# Side-chain substitutions in a minibinder against a Paramecium TLDc protein

The starting design was a 75-residue minibinder, modelled with a strand and a helix lying against a TLDc domain-containing protein from Paramecium.

Target sequence: MYLGSRDGLKAEYFWNKVNNKDNLLMVFKSKSGSIFGAYSPCKWDYSGSANKQDDTLSSFIFSQTHDQIYNLKENNKNQAIHCHINRGPSYGNYNDININGDFTDGYSELGCDYQFDRNNNKNYKTHLYGQEKPEIQECVIYQIQFN

Starting design: MKNRIFIIDGEKKFSKETLEKIEKILEEEKFKGNVEIKLPDIEDLTPEERKIVEEYLLIAVKIFARKIREGKIKA

In silico complex, binder last:
């Protein structure tokens, strides 16, 4: 449903494709070469409440580079994704994935709303992107339909 | 019965090689369930753009099949 290199790596083009869509699986590549992504059943909707609740607890972040999956914390289900028209895709309330509208600036604080072992991984701010800033080079978004 | 991830519109539009790789991934991950994946508008993609979508799809299928096997996603 969205290919960043074709459609544009900016909030405007992202939201033109994903607003009011649910069950989205996103795959990203940062400038470092790290490949990561996330899934949420939540509807991406910049018109309503910014934080979206995942009652199914099926939201997760993943790293292909580290071959790891980071599940949404049960106590944080009301903060699975964060929607704002001027921002890119964001996961969690403290923004485990935070991508600004330019798809270059942002941050990751993996472990806020999604499970991550910060005690054994002090590099939690660079773990997902392979660097502190997302600097997204590619983004592909798929829609999942359960039968 | 086999459980499959089915690719809507992709089975007629993706390369046979890519579809075979997806089947192998699902078998290796012991996927359970029937899930459909809707793609970007593949007809509007250049050959290079299509290659990117197919490559990332393999990653998506593997991760999602693993999540379903773990029981964290209903399928």
């Amino acid at each position: 449903m969205y290919l960043g290199s074709r459609d544009g790596l900016k909030a405007e083009y992202f939201w033109n494709k994903v607003n009011n869509k649910d069950n989205l699986l996103m795959v990203f590549k940062s400038k470092s070469g790290s490949i990561f992504g996330a899934y949420s059943p939540c509807k991406w909707d910049y018109s309503g409440s910014a934080n979206k609740q995942d009652d199914t607890l099926s939201s997760f972040i993943f790293s292909q580079t580290h071959d790891q999956i980071y599940n949404l914390k049960e106590n944080n289900k009301n903060q699975a994704i964060h929607c704002h028209i001027n921002r890119g895709p964001s996961y969690g309330n403290y923004n485990d994935i935070n991508i600004n509208g330019d798809f270059t600036d942002g941050y990751s604080e993996l472990g806020c709303d999604y499970q991550f072992d910060r005690n054994n991984n002090k590099n939690y701010k660079t773990h997902l992107y392979g660097q502190e800033k997302p600097e997204i080079q590619e983004c592909v978004i798929y829609q999942i339909q359960f039968n | 019965m086999k459980n499959r991830i089915f690719i809507i519109d992709g089975e007629k539009k993706f390369s046979k090689e890519t579809l075979e790789k997806i089947e192998k991934i699902l078998e290796e991950e012991k996927f359970k369930g029937n899930v459909e994946i809707k793609l970007p508008d593949i007809e509007d993609l250049t050959p290079e753009e299509r290659k990117i979508v197919e490559e990332y799809l393999l990653i998506a299928v593997k991760i999602f099949a693993r999540k379903i096997r773990e029981g964290k996603i209903k399928a």

The binder's strand, around residues 35 to 38, paired backbone to backbone with the target's last strand at Gln143 and Gln145. The binder's second helix crossed a largely hydrophobic sheet that included the target's Phe60, Phe62 and Tyr142, and its tail reached the target's Tyr39 and Phe146.

Every structure and effect described here was computed, and none was confirmed by experiment.

## Round 1: positions 38, 41 and 63

The binder received arginine in place of Lys38, serine in place of Asp41 and tyrosine in place of Ile63. Predicted binding hardly moved, so the start remained the running best.

Arg38 preserved the strand pairing, while Ser41 lost the hydrogen bond to the target's Arg6. On the helix, Tyr63 left the target's Phe60 and hydrogen-bonded to its Asp67. Gains and losses may have cancelled, or each may have mattered little.

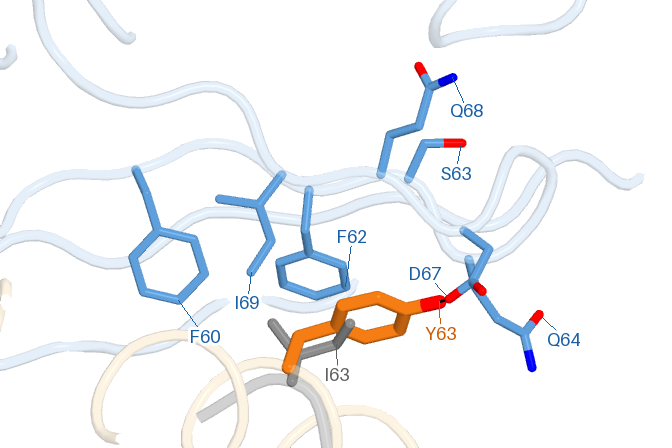
Tyrosine (orange) in place of the binder's Ile63 (gray), with target residues in blue, including Phe60, Phe62, Asp67 and Ile69. Throughout, dashed lines are the polar contacts of just the one model drawn; the text goes by what most predictions agree on, which may be fewer bonds.

## Round 2: position 36

Serine in place of Glu36, on the binder's strand, was predicted to boost binding, and this design became the running best.

Serine gave up glutamate's packing against the target's Gln145 and Asn147 but kept the hydrogen bonds to both. Nearby, the binder's Asn34 gained packing and further hydrogen bonding with that same Asn147. A smaller side chain may have let the end of the strand settle closer.

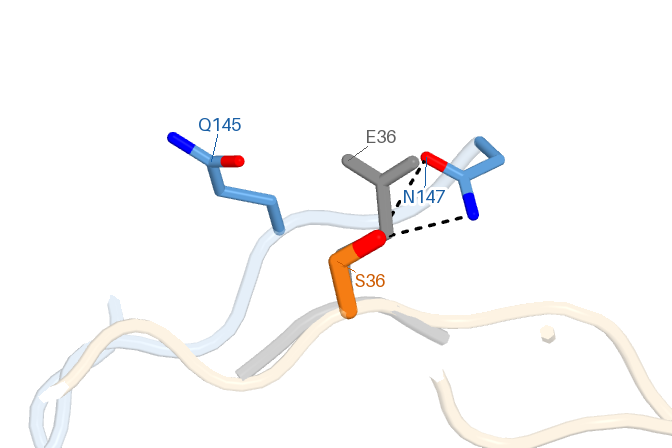
Serine in place of the binder's Glu36, beside the target's Gln145 and Asn147.

## Round 3: position 64

With lysine in place of Phe64, on the helix, the binder was about as likely to bind, by the model, and phenylalanine stayed.

Lysine lost the target's Ile144 but still reached its Leu25, Tyr39, Phe60 and Phe146. The binder's Leu26 and Phe31 also met that Phe146, while some hydrogen bonding to the target's Asn147 disappeared. Lysine's long hydrocarbon stem perhaps stood in for much of the ring.

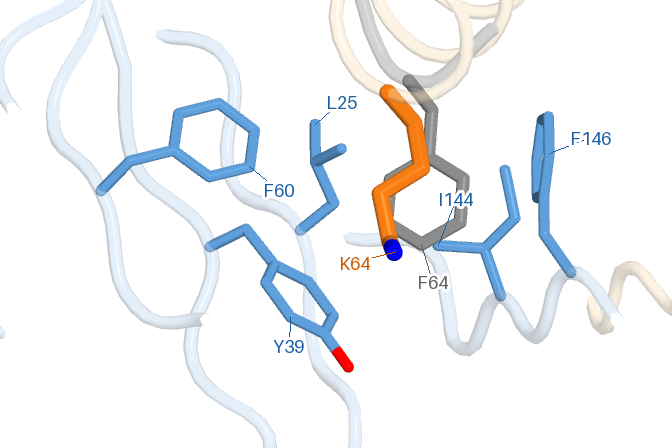
Lysine in place of the binder's Phe64, among the target's Leu25, Tyr39, Phe60, Ile144 and Phe146.

## Round 4: position 67

Near the end of the binder's helix came arginine in place of Lys67. By the model, this design was more likely to bind, and arginine was carried forward.

Both side chains lay against the target's Phe60 and Ile69 and hydrogen-bonded to its Asn71, so the contacts alone did not explain the gain. Arginine's flat, hydrogen-bonding guanidinium group may have better suited a spot where hydrophobic and polar surfaces met.

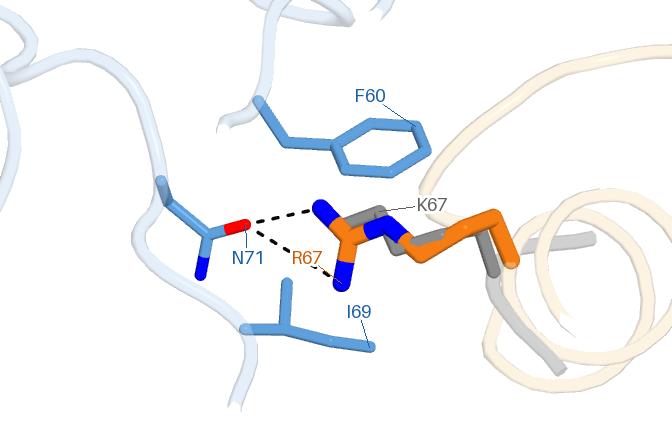
Arginine in place of the binder's Lys67, with the target's Phe60, Ile69 and Asn71.

## Round 5: position 73

Leucine in place of Ile73, in the binder's tail, was predicted to diminish binding and was dropped.

In the running best, isoleucine rested against the target's Tyr39 and Phe146. Leucine kept the former but traded Phe146 for the target's Ser58. The two side chains are similarly hydrophobic and branch at different carbons, which suggested that shape mattered beside these aromatic rings.

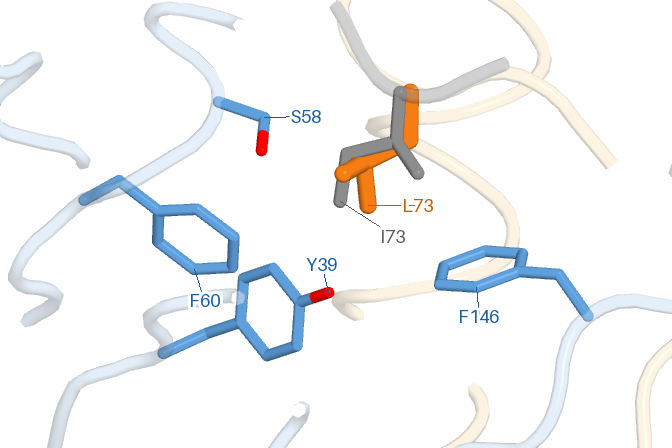
Leucine in place of the binder's Ile73, near the target's Tyr39, Ser58, Phe60 and Phe146.

## Round 6: position 50

Glutamate in place of Arg50 reversed a charge on the binder's helix. It left predicted binding about the same and was not adopted.

Neither side chain made lasting contact with the target, which probably explained why so large a chemical change counted for so little.

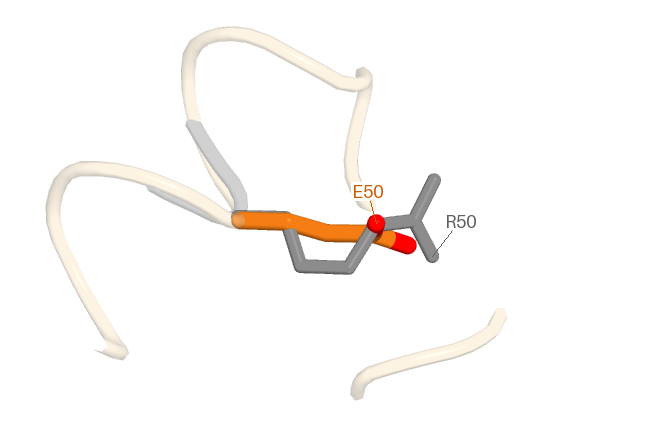
Glutamate in place of the binder's Arg50, with no target residue near enough to draw.

## Round 7: position 34

The loop entering the binder's strand took aspartate in place of Asn34. The model found this design neither more nor less likely to bind, and the running best stood.

Aspartate, close to asparagine in shape, retained the packing and most of the hydrogen bonding with the target's Asn147, including the backbone pairing. The added negative charge appeared to be tolerated.

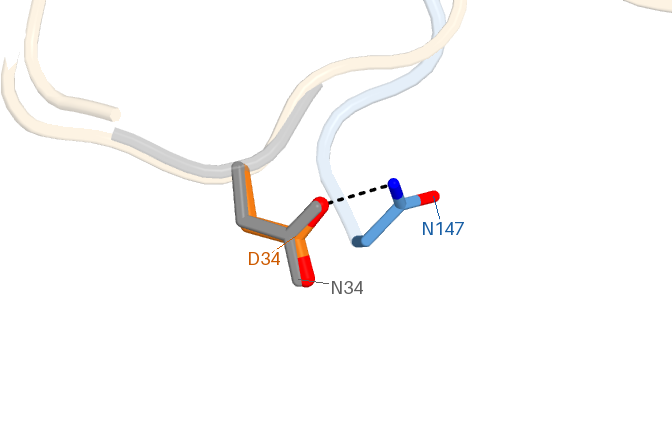
Aspartate in place of the binder's Asn34, next to the target's Asn147.

## Round 8: position 38

Asparagine in place of the binder's Lys38 made no clear difference to predicted binding, so lysine remained.

The strand still paired with and leaned against the target's Gln143, although the binder's Pro40 slipped away from the target's Val140 and Tyr142. Strand pairing uses main-chain atoms, which may have made this position forgiving.

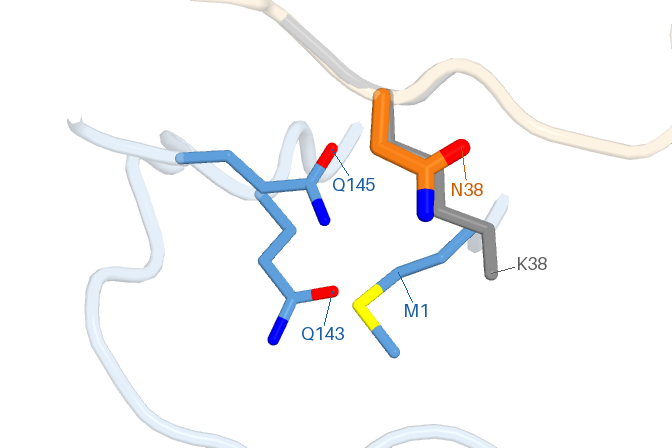
Asparagine in place of the binder's Lys38, with the target's Met1, Gln143 and Gln145.

## Round 9: positions 8, 56 and 67

This round gave the binder tyrosine in place of Ile8, glutamine in place of Tyr56 and lysine in place of Arg67. The combination was less likely to bind, by the model, and was set aside.

Loop position 8 had no persistent target contact either way. On the helix, Gln56 kept the target's Val27 and Val140 but lost its Glu138 and Tyr142. Lys67 undid the favorable substitution of round 4, so the decline could not be pinned on losing the ring at 56.

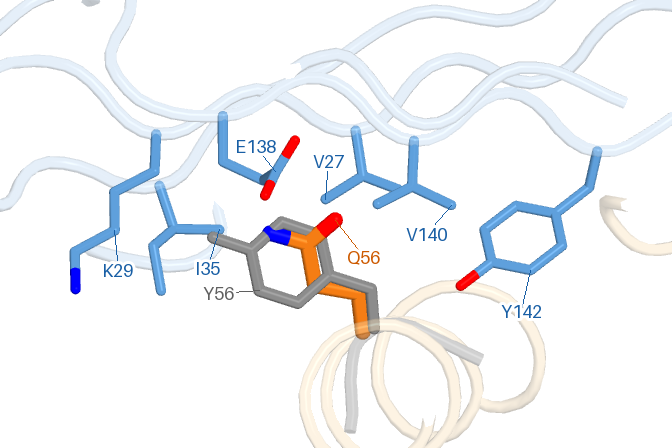
Glutamine in place of the binder's Tyr56, near the target's Val27, Glu138, Val140 and Tyr142.

## Round 10: positions 36, 57 and 67

Glutamate in place of Ser36, alanine in place of Leu57 and tyrosine in place of Arg67 entered the binder together. They were predicted to diminish binding, and none was kept.

With Glu36 back, the binder's Asn34 lost its backbone pairing with the target's Asn147. On the helix, Ala57 still touched the target's Tyr142, while Tyr67 exchanged the hydrogen bond to the target's Asn71 for one to the backbone of its Ser58. Any of these substitutions could have contributed.

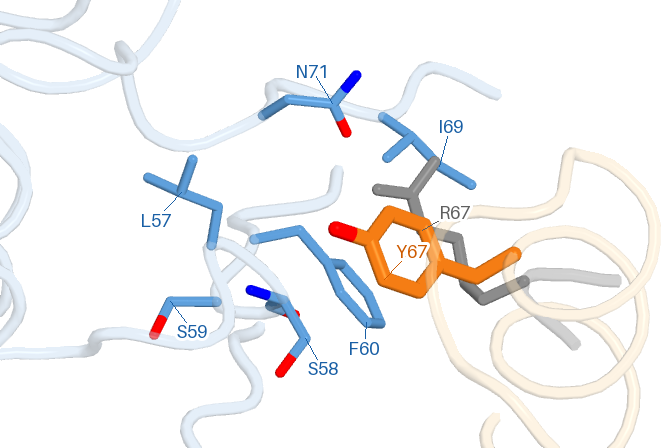
Tyrosine in place of the binder's Arg67, beside the target's Ser58, Phe60, Ile69 and Asn71.

## Round 11: position 67

On its own, asparagine in place of Arg67 made the binder less likely to bind, by the model. Arginine stayed.

Asparagine still met the target's Phe60 and Ile69 but made no hydrogen bond to its Asn71. It was probably too short to lie across the hydrophobic patch and also reach the polar partner beyond.

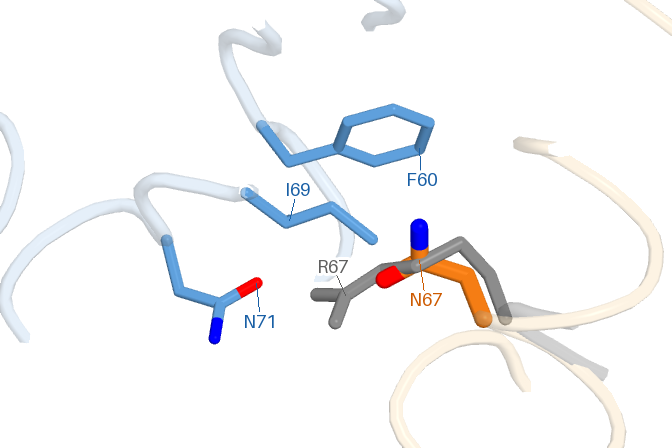
Asparagine in place of the binder's Arg67, with the target's Phe60, Ile69 and Asn71.

## Round 12: position 66

With tyrosine in place of Arg66, on the binder's helix, predicted binding held steady and the running best was unchanged.

Arginine had formed a salt bridge with the target's Asp67, whereas tyrosine leaned on its Ile69. Either the new packing compensated, or the salt bridge had been worth little, as is common for charge pairs exposed to water.

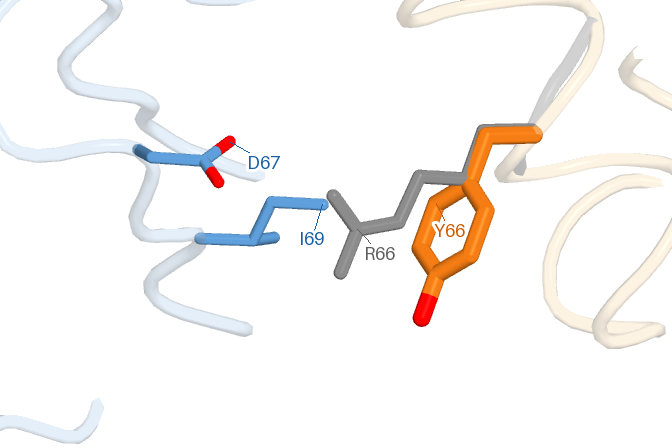
Tyrosine in place of the binder's Arg66, near the target's Asp67 and Ile69.

## Round 13: position 36

Threonine in place of the binder's Ser36 was predicted to leave binding much as it was, and serine was retained.

Both paired with the backbone of the target's Gln145 and hydrogen-bonded to its Asn147. Together with round 2, this suggested that the strand position preferred a small hydroxyl-bearing residue to glutamate, with room for an extra methyl group.

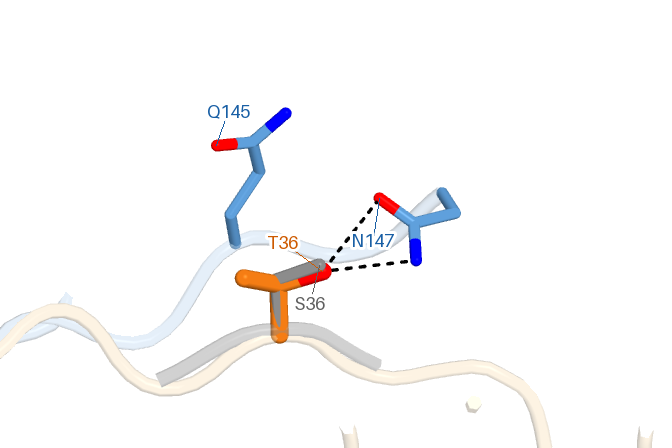
Threonine in place of the binder's Ser36, alongside the target's Gln145 and Asn147.

## Round 14: positions 35, 39 and 75

The binder took threonine in place of Val35, tyrosine in place of Leu39 and serine in place of Ala75. Together they were predicted to boost binding, and all three joined the running best.

Thr35 on the strand and Ser75 in the tail touched the target's Phe146, as their predecessors had. In the loop after the strand, leucine had touched the target's Tyr142 and paired with the backbone of its Met1. Tyrosine gave up that pairing, spread across the target's Met1, Tyr2, Val140 and Tyr142, and hydrogen-bonded to the backbone of its Leu3.

Meanwhile, the binder's Pro40 lost much of its packing, and its Glu49 gained a salt bridge with the target's Arg6. The broad ring with its polar tip was a plausible source of the gain, but no variant isolated it.

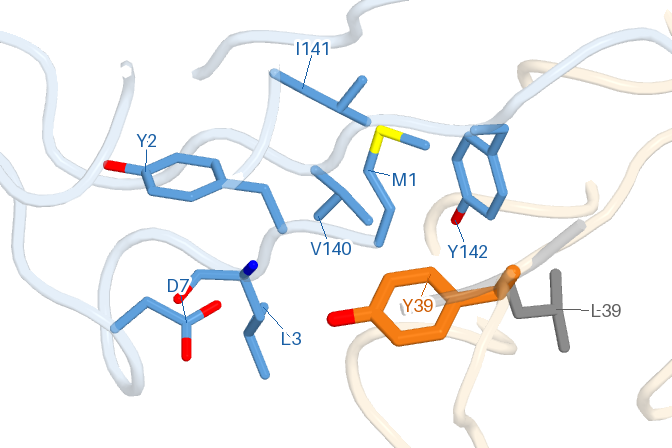
Tyrosine in place of the binder's Leu39, among the target's Met1, Tyr2, Leu3, Val140 and Tyr142.

## Round 15: position 38

Asparagine in place of Lys38 returned, now on the new running best. Binding was about equally likely, by the model, and lysine again stayed.

Asparagine maintained the backbone pairing with the target's Gln143 and the hydrogen bond to its Gln145, losing only the packing against the latter. Lysine's length and charge once more seemed dispensable.

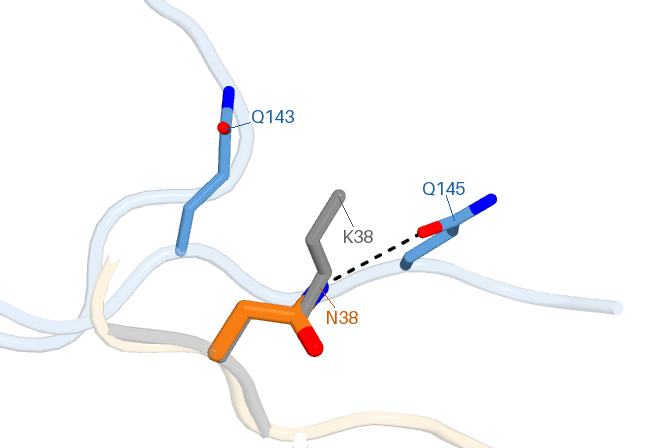
Asparagine in place of the binder's Lys38, beside the target's Gln143 and Gln145.

## Round 16: positions 56, 57 and 67

The binder's helix received tryptophan in place of Tyr56, tyrosine in place of Leu57 and glycine in place of Arg67. This set was predicted to diminish binding and was not carried forward.

Trp56 extended its reach to the target's Phe28 and Lys29, and Tyr57 stayed against the target's Tyr142. Gly67 lost the target's Phe60 and Asn71 and only grazed its Ile69. Glycine, which lacks a side chain and tends to destabilize helices, was a likely cause, though the larger rings could also have been responsible.

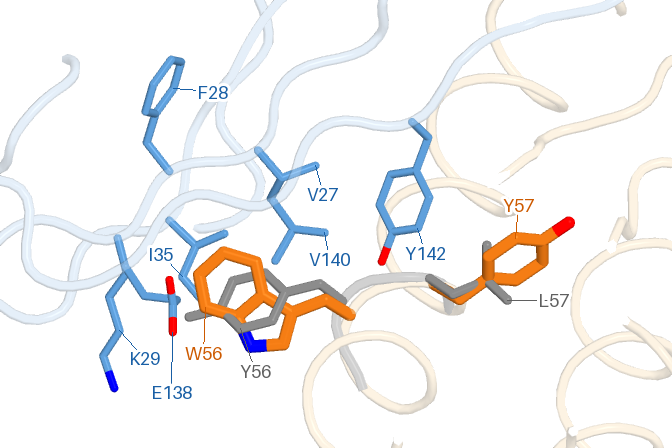
Tryptophan in place of the binder's Tyr56 and tyrosine in place of its Leu57, near the target's Val27, Phe28, Lys29, Glu138, Val140 and Tyr142.

## The resulting design

The overall best came from round 14 and was far more likely to bind than the start, by the model. It differed from the start in carrying Thr35, Ser36, Tyr39, Arg67 and Ser75.

Final design: MKNRIFIIDGEKKFSKETLEKIEKILEEEKFKGNTSIKYPDIEDLTPEERKIVEEYLLIAVKIFARRIREGKIKS

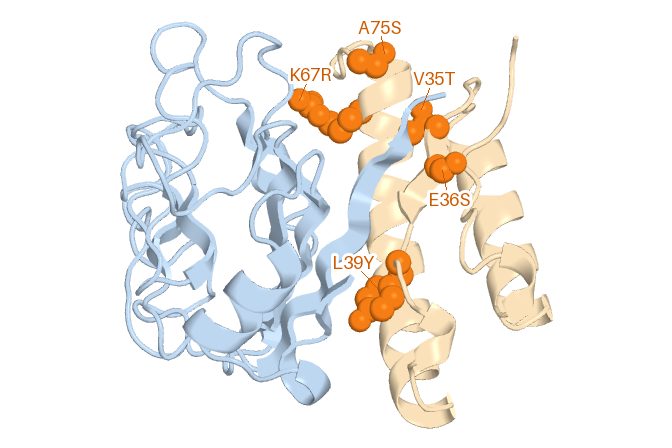
The whole final complex, with the target in pale blue, the binder in pale orange and the side chains that differ from the start as orange spheres.

## What this target wanted from a binder

The predictions favored a binder strand paired along the target's Gln143 to Asn147, with serine or threonine at binder position 36. Just beyond the strand they favored tyrosine at 39, though only as tested with Thr35 and Ser75.

On the binder's helix, the clearest preference was for arginine at 67, long enough to cross the target's Phe60 and Ile69 and bond to its Asn71. The binder's Tyr56, Leu57, Ile63 and Phe64 covered the hydrophobic sheet, although none was shown to be essential, and 64 tolerated lysine. In the tail, the predictions preferred isoleucine at 73, against the target's Tyr39 and Phe146.

The substitutions tried at binder positions 34, 38, 50 and 66 made little computed difference. The choices to avoid, by the model, were glutamate at 36, leucine at 73 and giving up arginine at 67, where lysine and asparagine each fared worse, and tyrosine and glycine appeared only in less favorable combinations.